The target was a carboxypeptidase regulatory-like domain-containing protein from Chitinophagaceae, or possibly one domain of it. Its site was a face of β-strands and adjoining loops, where exposed hydrophobic side chains lay beside a cluster of aspartates.

Target sequence: MKKTFVTLIAVCATVISLHAFRSNQTTGIKGSILPAEATVSYVWAINGTDSIKVQPVKGSFALAVKAGTYKVVIDATDPYKDAVIEKVEVKEGQVTDLGEIKLMQ

The starting binder was a nanobody: EVQLVESGGGLVQPGGSLRLSCAASGFTFSDYKMSWVRQAPGKGLEWIGRIFTQGFAVYNPSLKSLVTISRDNSKNTLYLQMNSLRAEDTATYYCATRITDDGEGGPAYWGQGTTVTVSS

Predicted structure:
């Protein structure tokens, strides 16, 4: 019975676990949408017939995806046009940062 | 006077294929994303997929192997190709779009539907 995990390293385990958790579980894509007030239904990551979506929060988004090559779509609501970013490469254990994505009207 | 008119439904045997059409009028079709949804008898609405103005689509994961959405902007027509149909695909099929309002989403427009029955 491994009950001592919390007691042994309450501080160090918390910090190490958060660090390891982020490193080992963050294969994905992130970015920011400008202007932040733009209404966006979803951010999609599309690989062939597979797609994953998230809703941005104050313009920021993060998608957890498998390694691969994606089309990223900012599915915007008028007056803003959709933004499409082709050939987004994602490697295992890495987060591809798309930076700031400025929506056109 | 937005109008969406679905057609192409009917009776098909299991394993068969069917292509549905959605004729659009009253708006600039090429400027708007379009969706397909369905409703099986006694069930709620089930989203099938959405096609963007550029022609690529996203799909309900449970249906992605059975369906393909396409559009022909020169004919103001949206299509749903269905293959390897099963009895559980029996439903009324609707196309839908939202026309712009200011930041709240728009009123949803959709047609009266076309009925597909998959039966021996």
């Amino acid at each position: 019975m491994k009950k001592t995990f919390v007691t042994l390293i309450a501080v160090c385990a918390t910090v190490i676990s958060l660090h390891a958790f982020r490193s080992n579980q963050t294969t994905g894509i992130k970015g920011s949408i400008l202007p932040a007030e733009a209404t966006v239904s979803y951010v999609w990551a599309i690989n062939g017939t597979d797609s994953i979506k998230v809703q941005p929060v104050k313009g920021s988004f993060a998608l957890a995806v498998k390694a691969g090559t994606y089309k990223v779509v900012i599915d915007a609501t008028d007056p803003y046009k959709d933004a499409v970013i082709e050939k987004v490469e994602v490697k295992e254990g890495q987060v591809t940062d798309l930076g700031e994505i400025k929506l056109m009207q | 006077e937005v109008q969406l008119v679905e057609s192409g439904g009917g009776l098909v045997q299991p394993g068969g294929s069917l292509r549905l059409s959605c004729a659009a009028s009253g708006f600039t079709f090429s400027d708007y994303k379009m969706s397909w949804v369905r409703q099986a008898p006694g069930k709620g609405l089930e989203w099938i997929g959405r096609i963007f103005t550029q022609g690529f689509a996203v799909y309900n994961p449970s249906l992605k192997s059975l369906v393909t959405i396409s559009r022909d902007n020169s004919k103001n027509t949206l299509y749903l190709q269905m293959n390897s149909l099963r009895a559980e695909d029996t439903a009324t099929y609707y196309c839908a779009t939202r026309i712009t309002d200011d930041g709240e989403g728009g009123p949803a427009y959709w047609g009266q539907g076309t009925t597909v029955t998959v039966s021996s």

Residues are numbered sequentially along each chain, not by an antibody convention. All structures and effects on binding described here were inferred by computation, and none was observed experimentally.

In the starting model, the binder's CDR2 residues Phe52, Phe56 and Val58, with framework Trp47, covered a patch formed by target Trp44, Ile46, Val73 and Val84. Binder Lys33 and Arg50 met the aspartate cluster, and framework Lys64 paired with target Asp50. Each step altered the best design so far, the incumbent, and was judged against it.

The first substitution was Val58→Ile, at a CDR2 residue that rested against target Trp44, Ile46 and Ser51. It was predicted to weaken binding severely. No reliable complex emerged, which suggested that this spot had little room for even one more carbon.

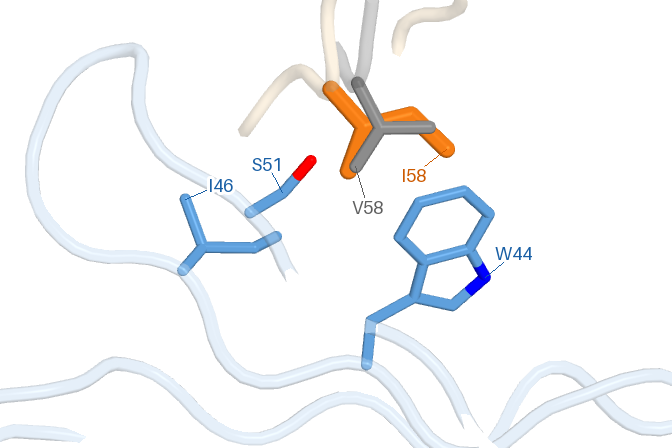
Val58→Ile beside target Trp44, Ile46 and Ser51, with the old side chain gray, the new one orange and target residues blue. These views use one predicted model apiece and draw its polar contacts as dashes; the text follows the consensus of the predictions, so the two can differ.

Ala108→Gly changed a CDR3 residue with no lasting target contact. Predicted binding was improved, and the variant became the incumbent. Glycine made no steady contact either, so the interface offered no explanation, although extra backbone freedom may have helped the loop settle.

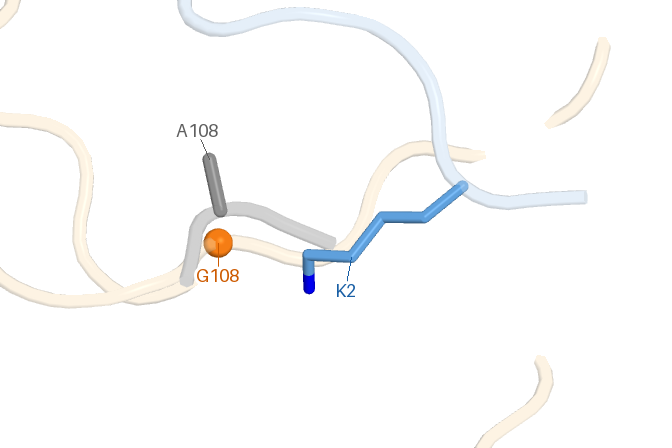
Ala108→Gly, shown with target Lys2.

Next, Phe52→Arg replaced a CDR2 ring lying on target Val73, Asp75 and Asp82. The result was a large predicted loss. The binder could no longer be placed with confidence. Despite the nearby acids, a flexible cation was probably a poor replacement for a flat, nonpolar cover over Val73.

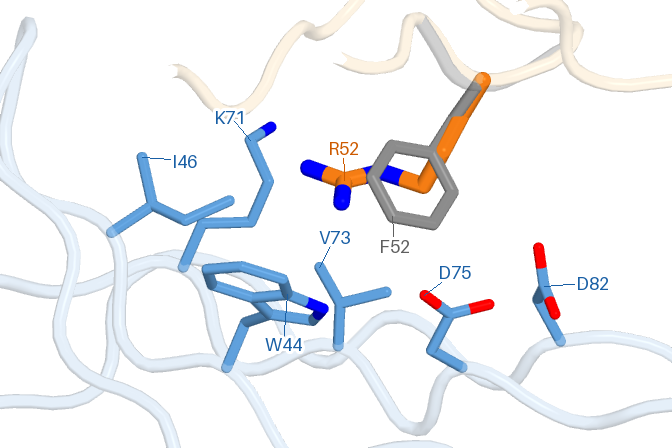
Phe52→Arg among target residues including Val73, Asp75 and Asp82.

Thr100→Asp and Pro107→Arg came together in CDR3, where the threonine grazed target Ser41 and the proline had no steady partner. The pair was predicted to weaken binding. The binder shifted, and Asp100 lay against target Asp78, while Arg107 found no partner. Repulsion between the acids or loss of the proline's rigidity could have been responsible.

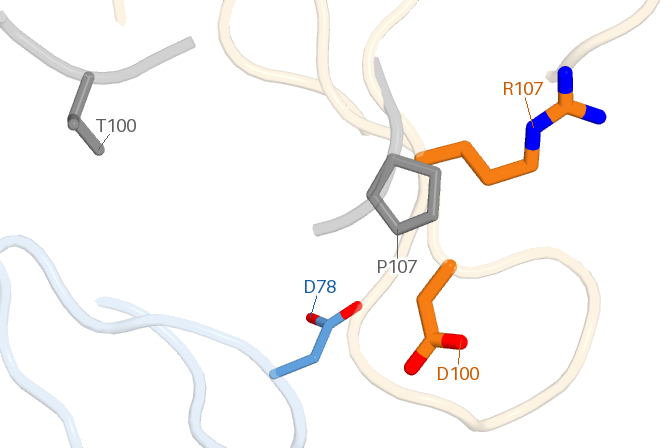
Thr100→Asp and Pro107→Arg, with target Asp78.

Phe56→Leu altered the CDR2 residue spanning target Ile46, Lys71, Val73 and Val84. Predicted binding was reduced. In a shifted pose, leucine still reached Ile46 and Lys71 but neither valine, implying that the breadth of the ring mattered as well as its hydrophobicity.

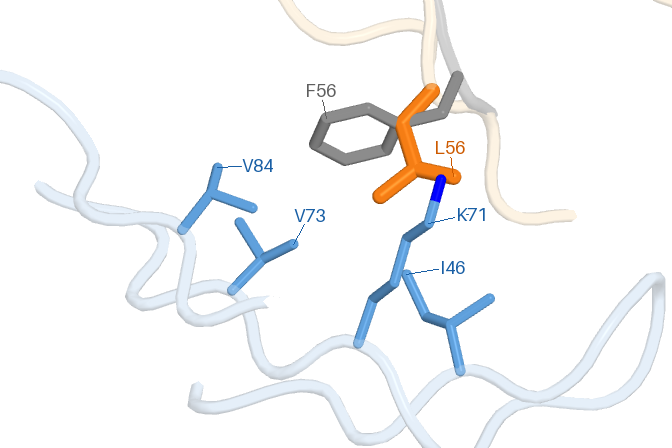
Phe56→Leu with target Ile46, Lys71, Val73 and Val84.

Also in CDR2, Tyr59→Asn changed a residue that only brushed target Ser51. This was predicted to be damaging. Asparagine kept the same faint contact while the binder moved, so local contacts did not account for the loss. The tyrosine may have supported the binder's own structure.

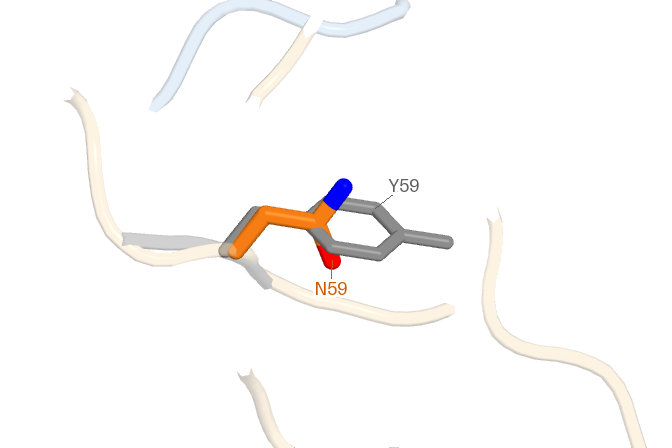
Tyr59→Asn, with no target residue near enough to be drawn.

Val58→Lys returned to the valine seated on target Trp44, Ile46 and Ser51. Predicted binding was sharply reduced. The model gave no dependable arrangement, plausibly because a long, charged chain suited neither the size nor the largely nonpolar character of that spot.

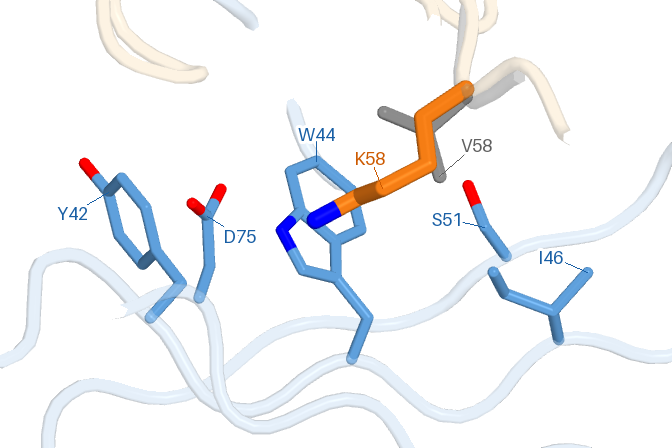
Val58→Lys among target residues including Trp44, Ile46 and Ser51.

In CDR1, Lys33→Asn replaced a lysine that formed salt bridges with target Asp75 and Asp82 and a hydrogen bond to the backbone of Ala76. A large predicted loss followed. Asparagine hydrogen-bonded to both aspartates, and a shift brought binder Phe52 onto target Trp44. Neutral hydrogen bonds apparently could not replace a positive charge between the carboxylates.

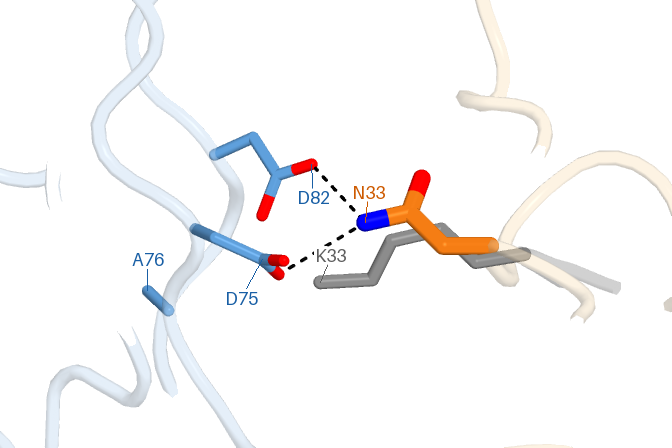
Lys33→Asn with target Asp75, Ala76 and Asp82.

Gly103→Ser added a side chain at a CDR3 position without a steady target contact. It was predicted to weaken binding. The pose changed and serine just skimmed target Thr39, too little contact to explain the result.

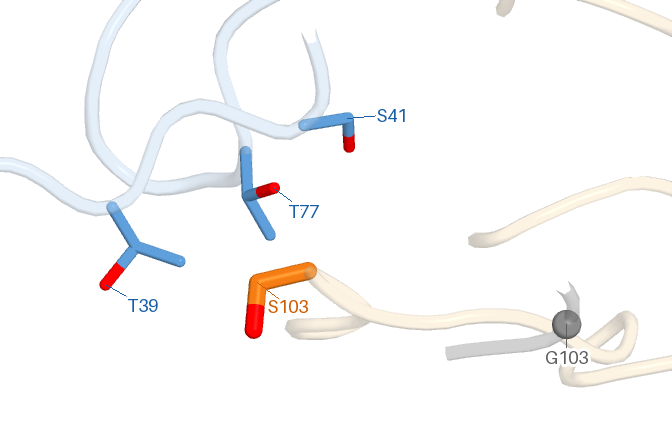
Gly103→Ser with target Thr39, Ser41 and Thr77.

The next step combined Arg98→Glu and Tyr109→Arg in CDR3. Arg98 had lightly touched target Asp78, whereas Tyr109 had no regular partner. Predicted binding was reduced. The binder shifted, and neither new residue engaged the target. Reversing a positive charge near an acidic loop was a plausible cost, though the two effects could not be separated.

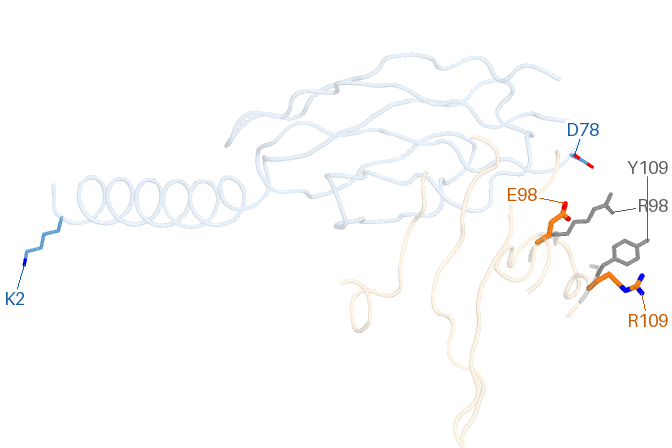
Arg98→Glu and Tyr109→Arg, with target Lys2 and Asp78.

Arg50→Lys was then paired with Thr100→Asp. The CDR2 arginine formed a salt bridge with target Asp75, and the threonine grazed target Ser41. Together they gave a predicted gain, and both were carried forward. In a shifted pose, Lys50 kept the bridge, while Asp100 lay against target Tyr42, though near the like charge of Asp75. The same aspartate had been part of a losing pair, so its effect may have depended on context, or the lysine may have supplied the benefit.

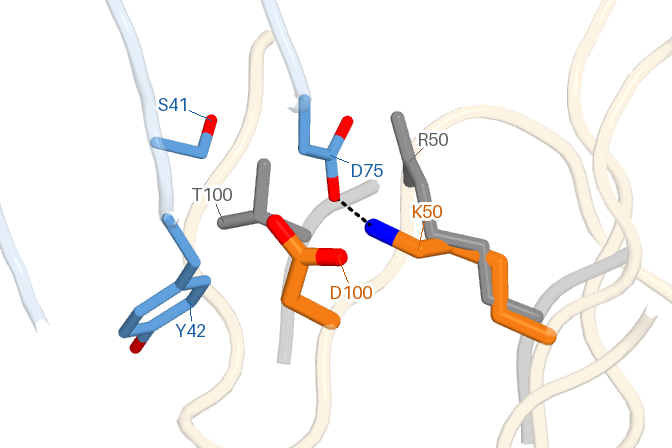
Arg50→Lys and Thr100→Asp, with target Ser41, Tyr42 and Asp75.

Lys50→Ile and Phe56→Val changed both that bridge to target Asp75 and the ring over target Ile46, Lys71, Val73 and Val84. They were predicted to be highly damaging. Ile50 had no steady contact, and Val56 missed Ile46. Binder Arg98 traded a salt bridge with target Asp78 for one with Asp75, and binder Gln54 reached target Val84 and the Asp82 backbone. These contacts seemingly could not repay the lost charge and nonpolar coverage.

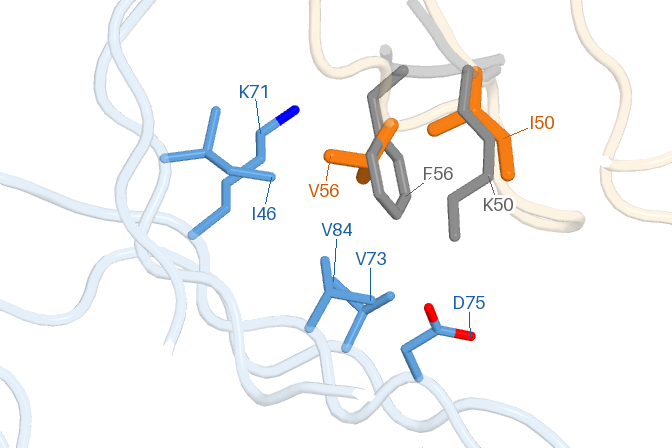
Lys50→Ile and Phe56→Val, with target Ile46, Lys71, Val73, Asp75 and Val84.

Lys33→Val and Arg98→Ser replaced the lysine bridging target Asp75 and Asp82 and the arginine paired with target Asp78. Predicted binding was greatly reduced. No trustworthy pose remained, probably because the acidic cluster had lost much of its complementary charge, in keeping with Lys33→Asn.

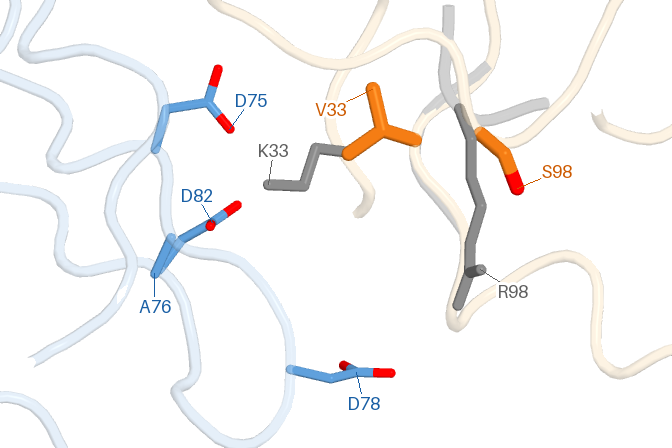
Lys33→Val and Arg98→Ser, with target Asp75, Ala76, Asp78 and Asp82.

Lys50→Arg restored the original partner of target Asp75, while Phe56→Asp replaced the ring on the hydrophobic patch. The predicted loss was large. Arg50 kept the salt bridge and Asp56 formed one with target Lys71, but the contacts with target Ile46, Val73 and Val84 were gone from that position. An ion pair was probably poor compensation for that packing, although the reversion may also have contributed.

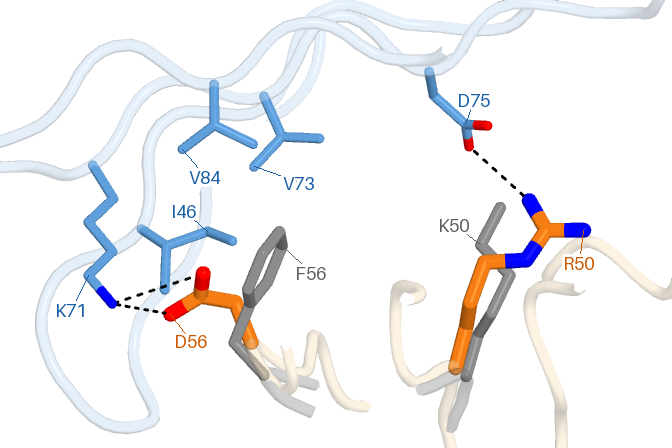
Lys50→Arg and Phe56→Asp, with target Ile46, Lys71, Val73, Asp75 and Val84.

Phe52→Tyr and Phe56→Ile altered two CDR2 rings, the first on target Val73 and Asp75, the second across target Ile46, Lys71, Val73 and Val84. The combination was predicted to weaken binding greatly. With no convincing complex, the cause was uncertain: the added hydroxyl may have been hard to accommodate, and isoleucine may have covered too little of the patch.

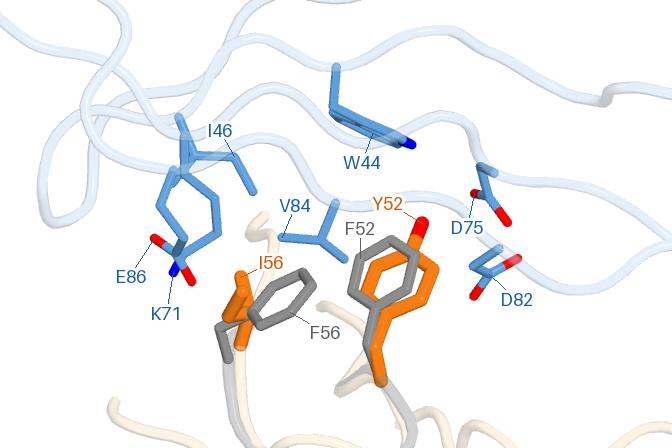
Phe52→Tyr and Phe56→Ile among target residues including Ile46, Lys71, Asp75 and Val84.

In CDR3, Asp101→Pro came with Gly103→Leu. The aspartate formed a salt bridge with target Lys53, and the glycine had no stable contact. The pair was predicted to be advantageous and entered the incumbent. Pro101 nestled against target Tyr42, Trp44 and Lys53, and binder Asp100 gained a hydrogen bond to target Ser41. Proline suits aromatic faces and stiffens loops, making it the likelier contributor. Leu103 made no steady contact, but an indirect effect could not be excluded.

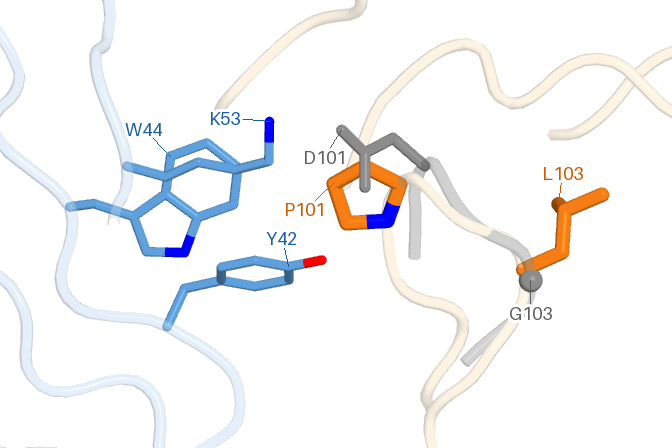
Asp101→Pro and Gly103→Leu, with target Tyr42, Trp44 and Lys53.

Val58→Arg and Tyr59→Asn changed CDR2 neighbours, the valine seated on target Trp44, Ile46 and Ser51 and the tyrosine brushing target Thr49 and Ser51. There was a heavy predicted loss. The binder found no well-defined position, consistent with the earlier costs of enlarging residue 58 and of Tyr59→Asn alone.

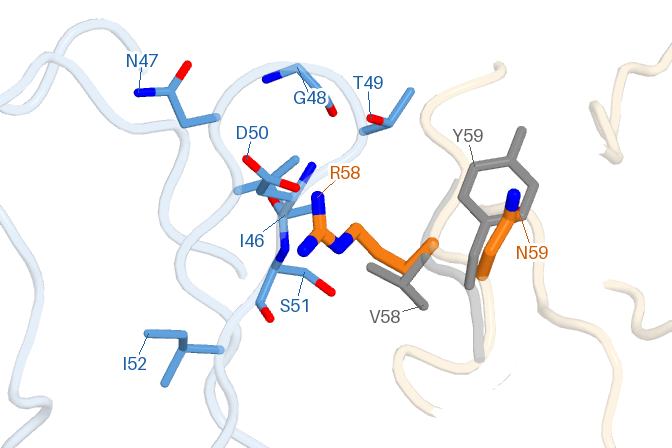
Val58→Arg and Tyr59→Asn among target residues including Ile46, Thr49 and Ser51.

Phe52→Tyr was combined with Asp100→Thr. The ring lay on target Val73 and Asp75, while the aspartate touched target Tyr42 and hydrogen-bonded to Ser41. Predicted binding was severely reduced, and no reliable pose was found. Both variants carrying Tyr52 had fared badly, which cast suspicion on the hydroxyl, but neither tested it alone.

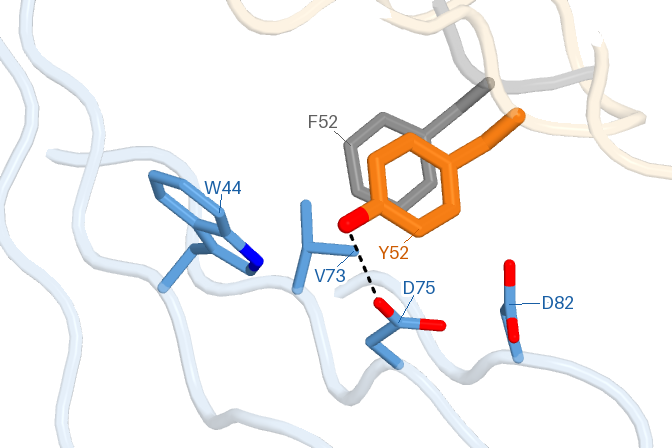
Phe52→Tyr with target Trp44, Val73, Asp75 and Asp82.

The best design carried Arg50→Lys, Thr100→Asp, Asp101→Pro, Gly103→Leu and Ala108→Gly. Its predicted binding was greatly improved over the start, and its interface was modelled with confidence.

Its sequence was: EVQLVESGGGLVQPGGSLRLSCAASGFTFSDYKMSWVRQAPGKGLEWIGKIFTQGFAVYNPSLKSLVTISRDNSKNTLYLQMNSLRAEDTATYYCATRIDPDLEGGPGYWGQGTTVTVSS

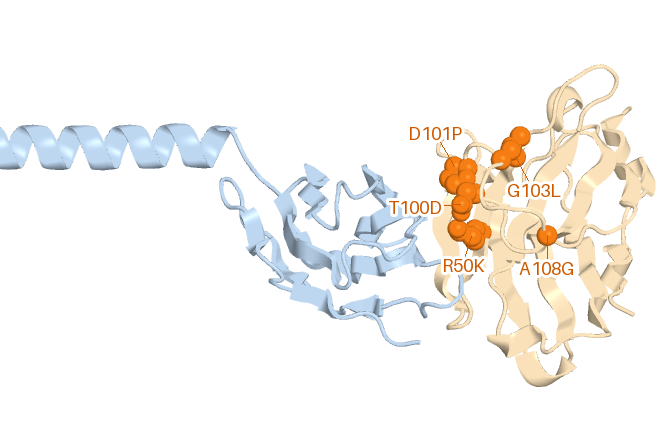
The whole final complex, with the target pale blue, the binder pale orange and side chains that differ from the start as orange spheres.

The predictions favored a binder that met the target's acids with positive charge and its hydrophobic patch with closely fitted nonpolar side chains. Binder Lys33 bridged target Asp75 and Asp82, supported by Lys50 on Asp75 and Arg98 on Asp78. Binder Lys64 paired with target Asp50 but was never varied. Over the patch, the preferred binder residues were phenylalanine at 52 and 56 and a compact valine at 58. In CDR3, the models favored glycine at 108 and, as parts of paired substitutions, Asp100 by target Ser41 and Pro101 against target Tyr42 and Trp44.

They argued against removing the binder's positive charges at the aspartate cluster, enlarging residue 58, replacing either phenylalanine with a smaller or more polar residue, and exchanging Tyr59 for asparagine. Salt bridges to the target's lysines appeared less valuable than nonpolar packing in the same places.